# A nanobody against a DUF306 protein, mutation by mutation

The starting design was a 119-residue nanobody (VHH) directed at a DUF306 domain-containing protein, or possibly one domain of it, from unclassified Acidobacteriota. Modelling could not place it reliably on the target, so it began with no defined interface. All structures and binding effects here are computed predictions, not measurements, and may be mistaken.

Target: MNRLTRAAVLAAGLLLAAACDESLTRPSDIEGRTWRLVSLTRTGTASINVADPSRYTLRFADGGHVNVRSDCNTCGGAYSLTGTSFSIGALACTRAFCGDASLDADYTRALQTARSLARAGTELTIQCDGVVLRFQM

Starting nanobody: QVQLQESGGGLVQAGGSLRLSCAASGSISRFAVMGWYRQAPGKLRELVAAIFSDGSTFYADSVKGRFTISRDNAKNTVYLQMNSLKAEDTAVYYCNALEPGPGPDIDYWGQGTQVTVSS

Folding the sequences together gives this model.
């Protein structure tokens, strides 16, 4: 194993793929913590800064389960994480209407298209189809 | 087809407690999530609490610390223990269950039970 780049080869989870440490993200690195959405960015548009990150959360539980708060709704589902490859199975969500200004639909739709995940310190980044989600611990 | 029947509503003074029950006509282990919703006159139906098949729970901010959702798989029943009730909790409370399917998920709703909190 090449010491200089092994942390860089399989991971980083950062699509930015800097020359920095390419850490493989393990489930234990993200489990048991509540991640709070701070921004949602669609390709080609300015980032949406989330006014209240505590209303858009992601928590990874034992056994490959994920708990989601999405404004006035909550969801559950299964996830898989291998290296930086990340996916969420079907999300089962409650059926409240959170108002026209809510990011509820945007957030849950993005999560269901997740393709990769990377943690850098207290920040978690998830790449989705045409959307990047950034979280803080 | 699963049917849901709520019970336990009624008139209670502020500061009091009620326990709502939602009995299902079949096994509740098949549901991905069951939840309690409420609707006050002139307001939209809002989520109060939910419980998922893995046992995890959710509470609306307005009820957190006062309400507890639980389930009894042997009795096919979900409960909502409501403590420290306030006038603002006055509403019709509905039980909901979500069944995953090969097509769209199927929602089941109860008929509702009235909770009235007097000051």
């Amino acid at each position: 194993m090449n010491r200089l780049t092994r942390a860089a080869v399989l991971a980083a989870g950062l699509l930015l793929a800097a020359a920095c440490d390419e850490s493989l993200t393990r489930p234990s690195d993200i489990e048991g913590r509540t991640w709070r959405l701070v921004s949602l960015t669609r390709t080609g548009t300015a980032s949406i800064n989330v006014a209240d990150p505590s209303r858009y959360t992601l928590r990874f539980a034992d056994g490959g389960h994920v708990n989601v708060r999405s404004d006035c709704n909550t969801c559950g589902g299964a996830y898989s994480l291998t290296g930086t490859s990340f996916s969420i199975g079907a999300l089962a969500c409650t059926r409240a209407f959170c108002g026209d200004a809510s990011l509820d639909a945007d957030y849950t739709r993005a999560l269901q298209t997740a393709r990769s995940l990377a943690r850098a310190g207290t920040e978690l980044t998830i790449q989705c189809d045409g959307v990047v989600l950034r979280f803080q611990m | 087809q699963v049917q849901l029947q709520e019970s336990g509503g009624g008139l209670v003074q502020a500061g009091g407690s009620l326990r709502l029950s939602c009995a299902a006509s079949g096994s509740i282990s098949r549901f991905a999530v069951m939840g309690w919703y409420r609707q006050a006159p002139g307001k939209l139906r809002e989520l109060v609490a939910a419980i998922f098949s893995d046992g995890s729970t959710f509470y609306a901010d307005s009820v957190k610390g006062r309400f507890t959702i639980s389930r009894d798989n042997a009795k096919n029943t979900v409960y909502l223990q409501m403590n420290s009730l306030k006038a603002e909790d006055t509403a019709v409370y509905y039980c909901n269950a979500l069944e995953p399917g090969p097509g769209p998920d199927i929602d089941y709703w109860g008929q509702g039970t009235q909770v009235t909190v007097s000051s």

Numbering is sequential along each chain and follows no antibody scheme. Each mutant was made from the running best, initially the starting design, and compared with it.

## F58T+D107W

F58T+D107W was predicted to diminish binding. It replaced an aromatic ring in CDR2 with a small polar group and an acid in CDR3 with a bulky indole. Neither parent nor mutant had a dependable placement, so contacts could not explain the loss.

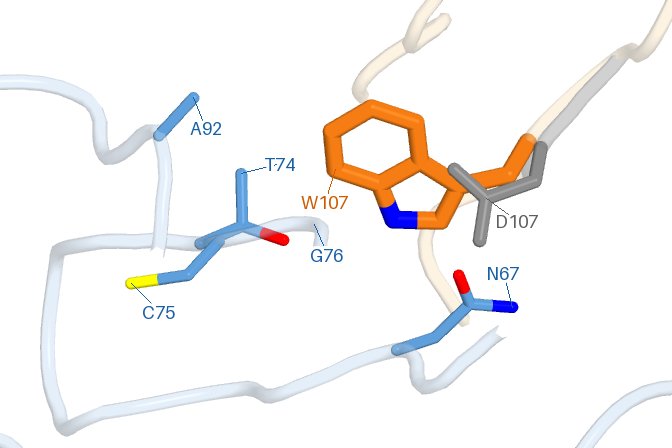
D107W near target N67, T74, C75, G76 and A92, with the old binder overlaid on the new pose, the old side chain gray, the new one orange and target residues blue. In every panel, a dashed line is a polar contact in that particular model; some don't hold up in repeat predictions, and the text doesn't count them.

## A32S+D107M

The pair A32S+D107M scored below the starting design. CDR1 gained a hydroxyl and CDR3 traded a charge for a flexible hydrophobic chain, but the binder's position remained uncertain. Neither mutation could be singled out as the cause.

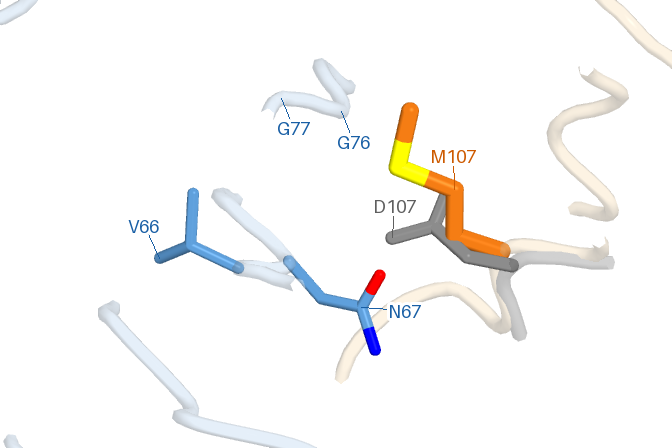
D107M near target V66, N67, G76 and G77, with the old binder overlaid on the new pose.

## D105Q

With D105Q, the modelled interaction became far stronger, and a defined complex emerged. In CDR3, the new Q105 lay against A92, C93 and R95 of a target loop and hydrogen-bonded to the C93 backbone. Glutamine reaches farther than aspartate and, unlike it, can donate a hydrogen bond, which probably suited this exposed main chain. The mutant became the running best.

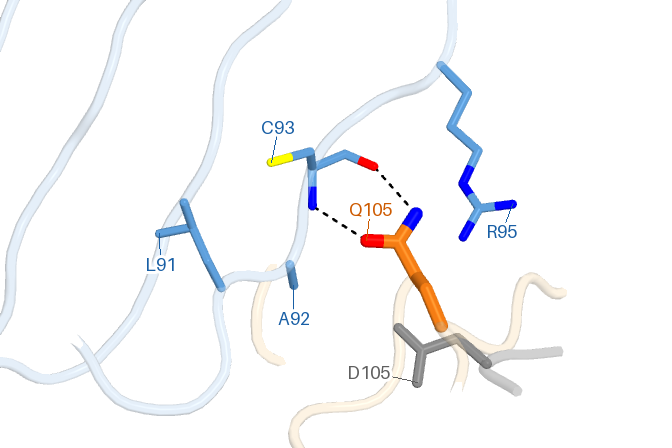
D105Q beside target L91, A92, C93 and R95.

## P102N+Q105E

P102N+Q105E was computed to be highly unfavorable. Binder P102 had only grazed target A90, while Q105 had gripped the loop around C93. With both changed, the complex was no longer well defined. Losing proline may have loosened CDR3, and glutamate lacks the amide donor, but this mutant could not separate those effects.

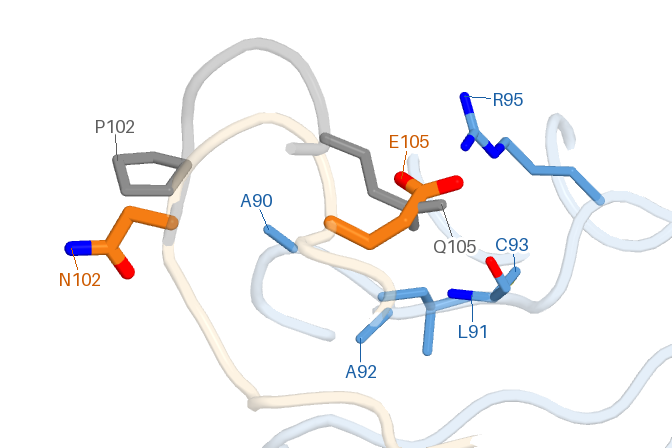
Q105E and P102N with target A90, L91, A92, C93 and R95.

## F58V

F58V was expected to hurt binding badly. The CDR2 phenylalanine had rested on target strand residues R69 and T74, whereas valine reached only T74. The binder also lost the hydrogen bond from S56 to target N67 and the salt bridges from D61 to target R55 and R69. The ring therefore seemed to position its neighbors as well as cover surface.

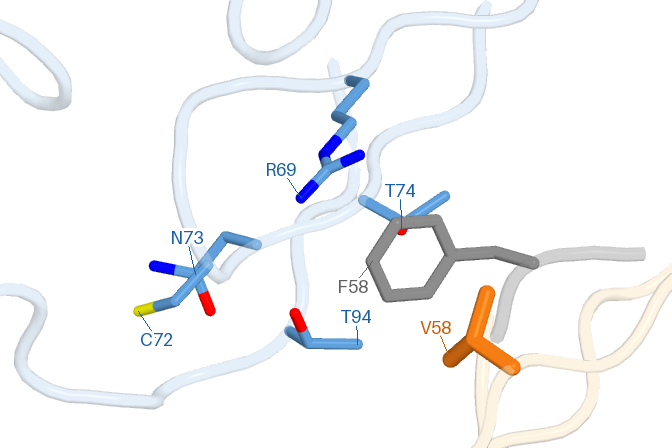
F58V with target R69, C72, N73, T74 and T94.

## D54L+Q105E

D54L+Q105E left predicted binding about the same. In CDR2, D54 had brushed target A61, H65 and N67, and leucine settled against H65. E105 exchanged glutamine's packing and backbone hydrogen bond for a salt bridge with target R95. Glutamate was thus tolerable in this setting, casting suspicion on P102N in the earlier pair, although L54 might have offset a cost here. Neither mutation was kept.

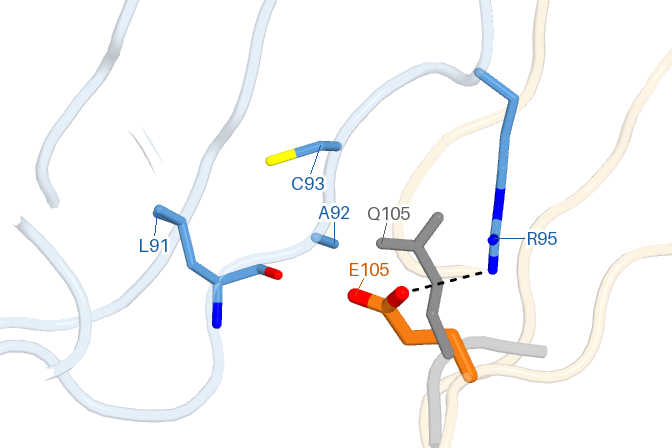
Q105E beside target L91, A92, C93 and R95.

## F58W+D107S

The modelled interaction weakened sharply with F58W+D107S. Binder F58 had lain on target R69 and T74, and D107 had lightly touched R95, but the mutant could not be placed with any certainty. Tryptophan may have been too bulky, or the acid may have mattered near arginine.

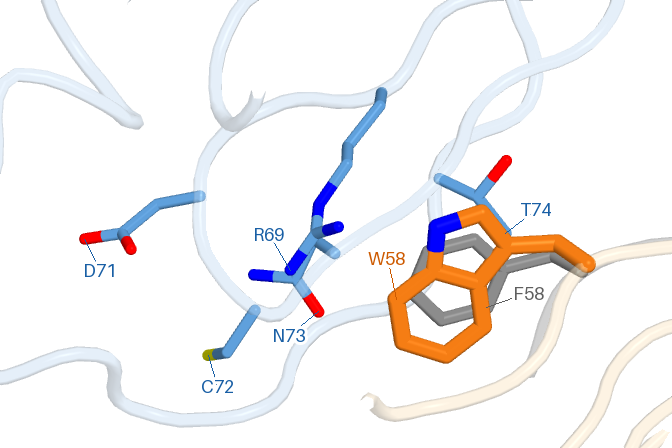
F58W near target R69, D71, C72, N73 and T74, with the mutant overlaid on the earlier design's pose.

## A32P

A32P was predicted to boost binding greatly. The CDR1 alanine had only skimmed target A92, whereas proline sat on G76, where the absence of a side chain lets a ring approach the strand closely. Proline may also have stiffened CDR1.

The surrounding interface shifted. Binder V33 gained contact with target C75, and P100 with A92, while binder Y37, L44 and F52 gave up packing against A96, F97 and C75, respectively. A32P joined D105Q in the running best.

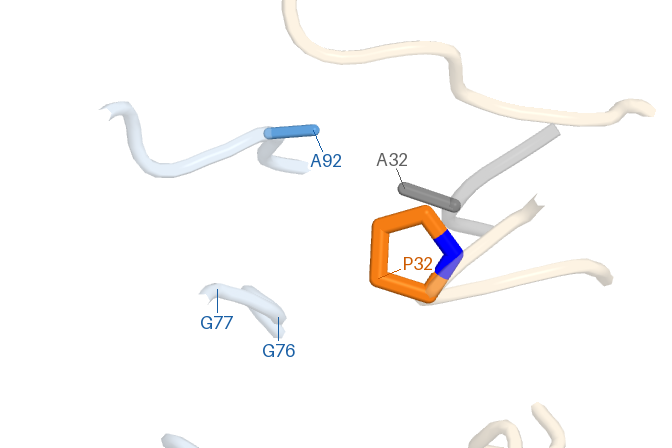
A32P with target G76, G77 and A92.

## P100L

P100L was computed to be roughly neutral. The CDR3 proline had covered target A90 and A92, and leucine extended that contact to L91. The extra hydrophobic surface may have been offset by lost backbone rigidity. The running best retained proline.

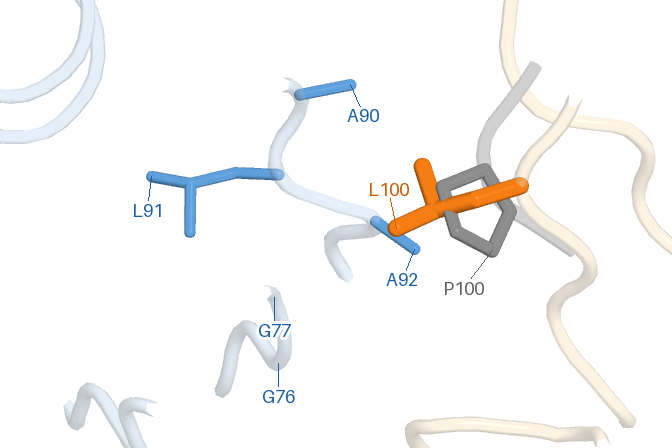
P100L with target G76, G77, A90, L91 and A92.

## F58Y+L98I

F58Y+L98I scored far below the running best. Tyrosine kept the contacts with target R69 and T74 but lost the one F58 now made with C72. In CDR3, I98 touched A92, C93 and T94 just as leucine had. Binder P32 even gained contact with target A92, and F52 with C75 and G76. These modest shifts did not explain so large a drop, and either the added hydroxyl or the altered branching could have been responsible.

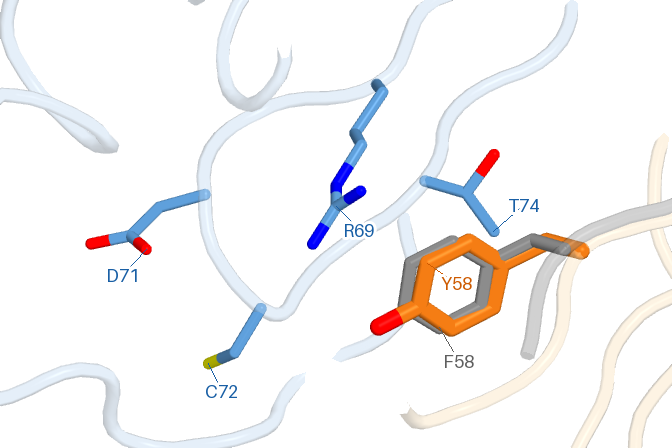
F58Y with target R69, D71, C72 and T74.

## L98Q

L98Q was predicted to diminish binding severely. Leucine had nestled against target A92, C93 and T94. Glutamine instead hydrogen-bonded to R95, and the whole binder adopted a different orientation. A well-fitted nonpolar side chain here apparently helped anchor the original arrangement, and a polar bond was no substitute.

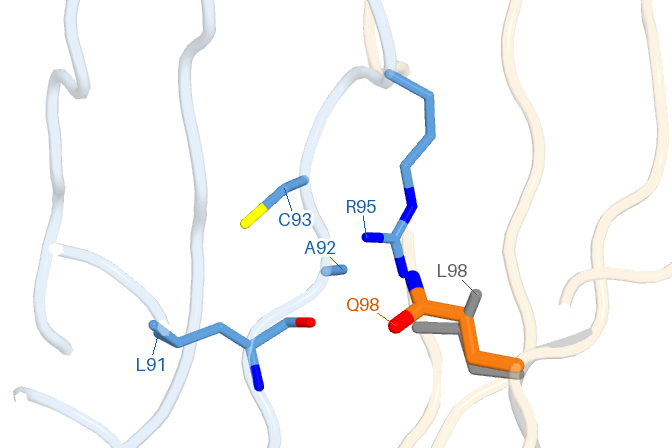
L98Q near target L91, A92, C93 and R95, with the old binder overlaid on the new pose.

## S56D

The modelled interaction hardly changed with S56D. The CDR2 serine had hydrogen-bonded to target N67, while aspartate made only glancing contact with R59 and N67. A negative charge near arginine may have compensated for the lost bond. The mutation was not adopted.

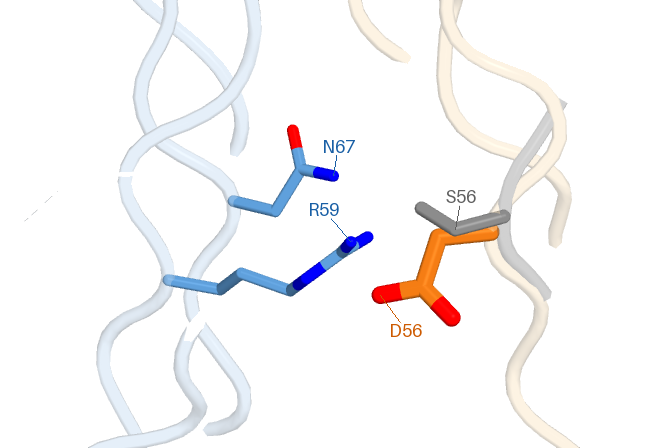
S56D beside target R59 and N67.

## F58D

F58D was computed to be strongly unfavorable. Aspartate formed a salt bridge with target R69 in place of the ring's packing across R69, C72 and T74. Binder A50 gained contact with T74, but framework Y37 lost its hydrogen bond to the target R95 backbone, and L47 lost contact with T94. As with valine, removing the ring disturbed contacts elsewhere, suggesting that shape mattered more here than complementary charge.

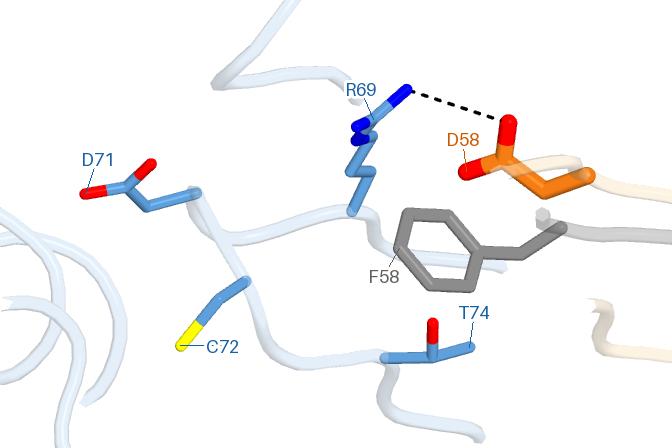
F58D with target R69, D71, C72 and T74.

## F52Y

F52Y was expected to hurt binding. In CDR2, tyrosine preserved the ring's contacts with target N67 and T74 and added a hydrogen bond to the V68 backbone. The contacts alone did not account for the loss. Stripping water from the hydroxyl may have cost more than the new bond returned.

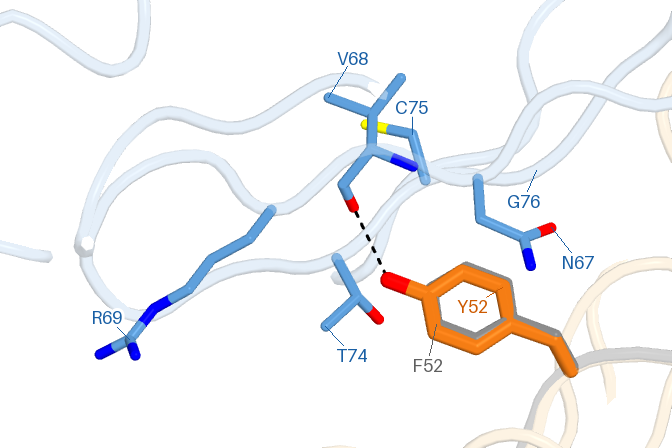
F52Y with target N67, V68, R69, T74, C75 and G76.

## P100V

P100V scored below the running best. Like leucine, valine added target L91 to proline's contacts with A90 and A92, and binder F52 also reached G76. Since leucine had been neutral with the same partners, the difference may have lain in valine's shorter reach or its branching next to the backbone.

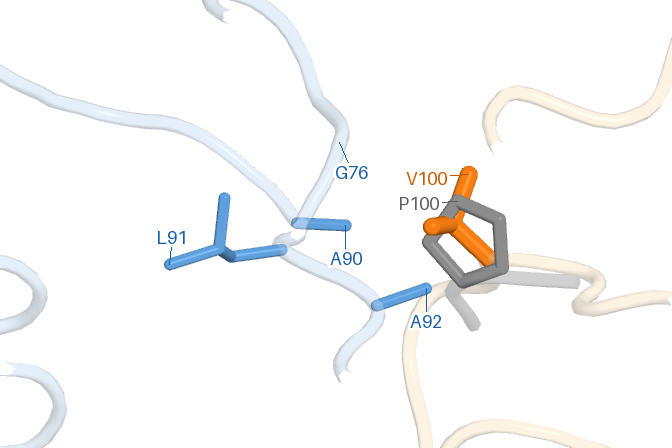
P100V with target G76, A90, L91 and A92.

## S56D+P100L

S56D+P100L was predicted to boost binding. D56 again gave up serine's hydrogen bond to target N67 for light contact with R59 and N67, and L100 again added L91 to the A90 and A92 contacts. Each mutation had been neutral alone, and these contacts did not reveal why the pair did better. Small benefits in CDR2 and CDR3 may have added up. Both were carried forward.

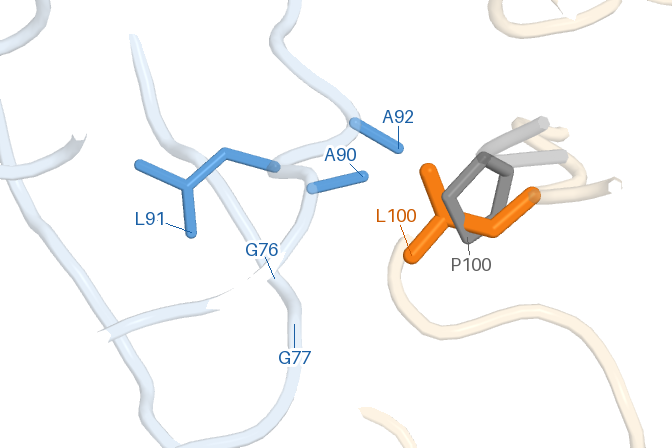
P100L in the double mutant, with target G76, G77, A90, L91 and A92.

## The resulting design

The best design overall carried A32P+S56D+P100L+D105Q. It had a confidently modelled interface and was predicted to bind far better than the starting nanobody.

Final nanobody: QVQLQESGGGLVQAGGSLRLSCAASGSISRFPVMGWYRQAPGKLRELVAAIFSDGDTFYADSVKGRFTISRDNAKNTVYLQMNSLKAEDTAVYYCNALELGPGPQIDYWGQGTQVTVSS

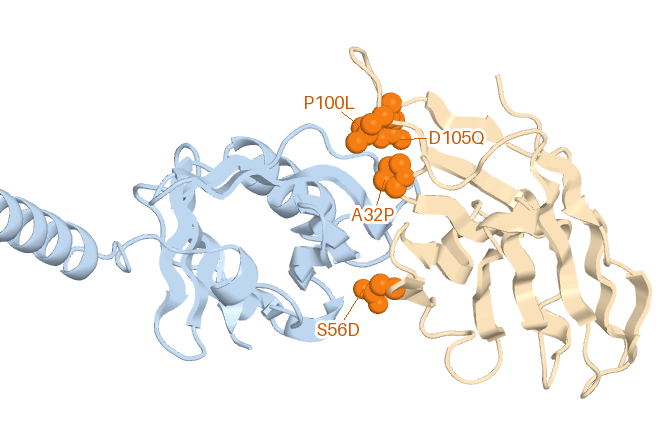
The whole final complex, with the target pale blue, the binder pale orange and side chains that differ from the start shown as orange spheres.

## What this target wants

The predictions favored a binder spanning two neighboring surfaces: the target's strands around N67, R69 and T74 to G76, and its loop from A90 to F97.

On the strands, they favored compact rings without polar tips. Binder P32 sat on target G76, with V33 beside it on C75. F52 covered N67, T74 and G76, and F58 covered R69, C72 and T74. Every mutant that replaced F58 scored lower, though only valine and aspartate were tested alone.

On the loop, they favored leucine at binder position 98, against A92 to T94, and glutamine at 105, bonded to the C93 backbone. Leucine at 100 was expected to help only when paired with D56. The framework contributed too, with Y37 bonding to the target R95 backbone, L44 resting on F97, and L47 on N73 and T94.

Acids complemented the target's arginines in the final model: binder D54 paired with R59 and hydrogen-bonded to N67, D61 paired with R55, and D107 with R95. None of these acids was mutated alone, so their individual worth remained uncertain.

The predictions argued against a small side chain at binder position 58, glutamine at 98, tyrosine at 52, valine at 100 and aspartate at 105. Above all, they disfavored trading well-fitted nonpolar packing for a new hydrogen bond or salt bridge.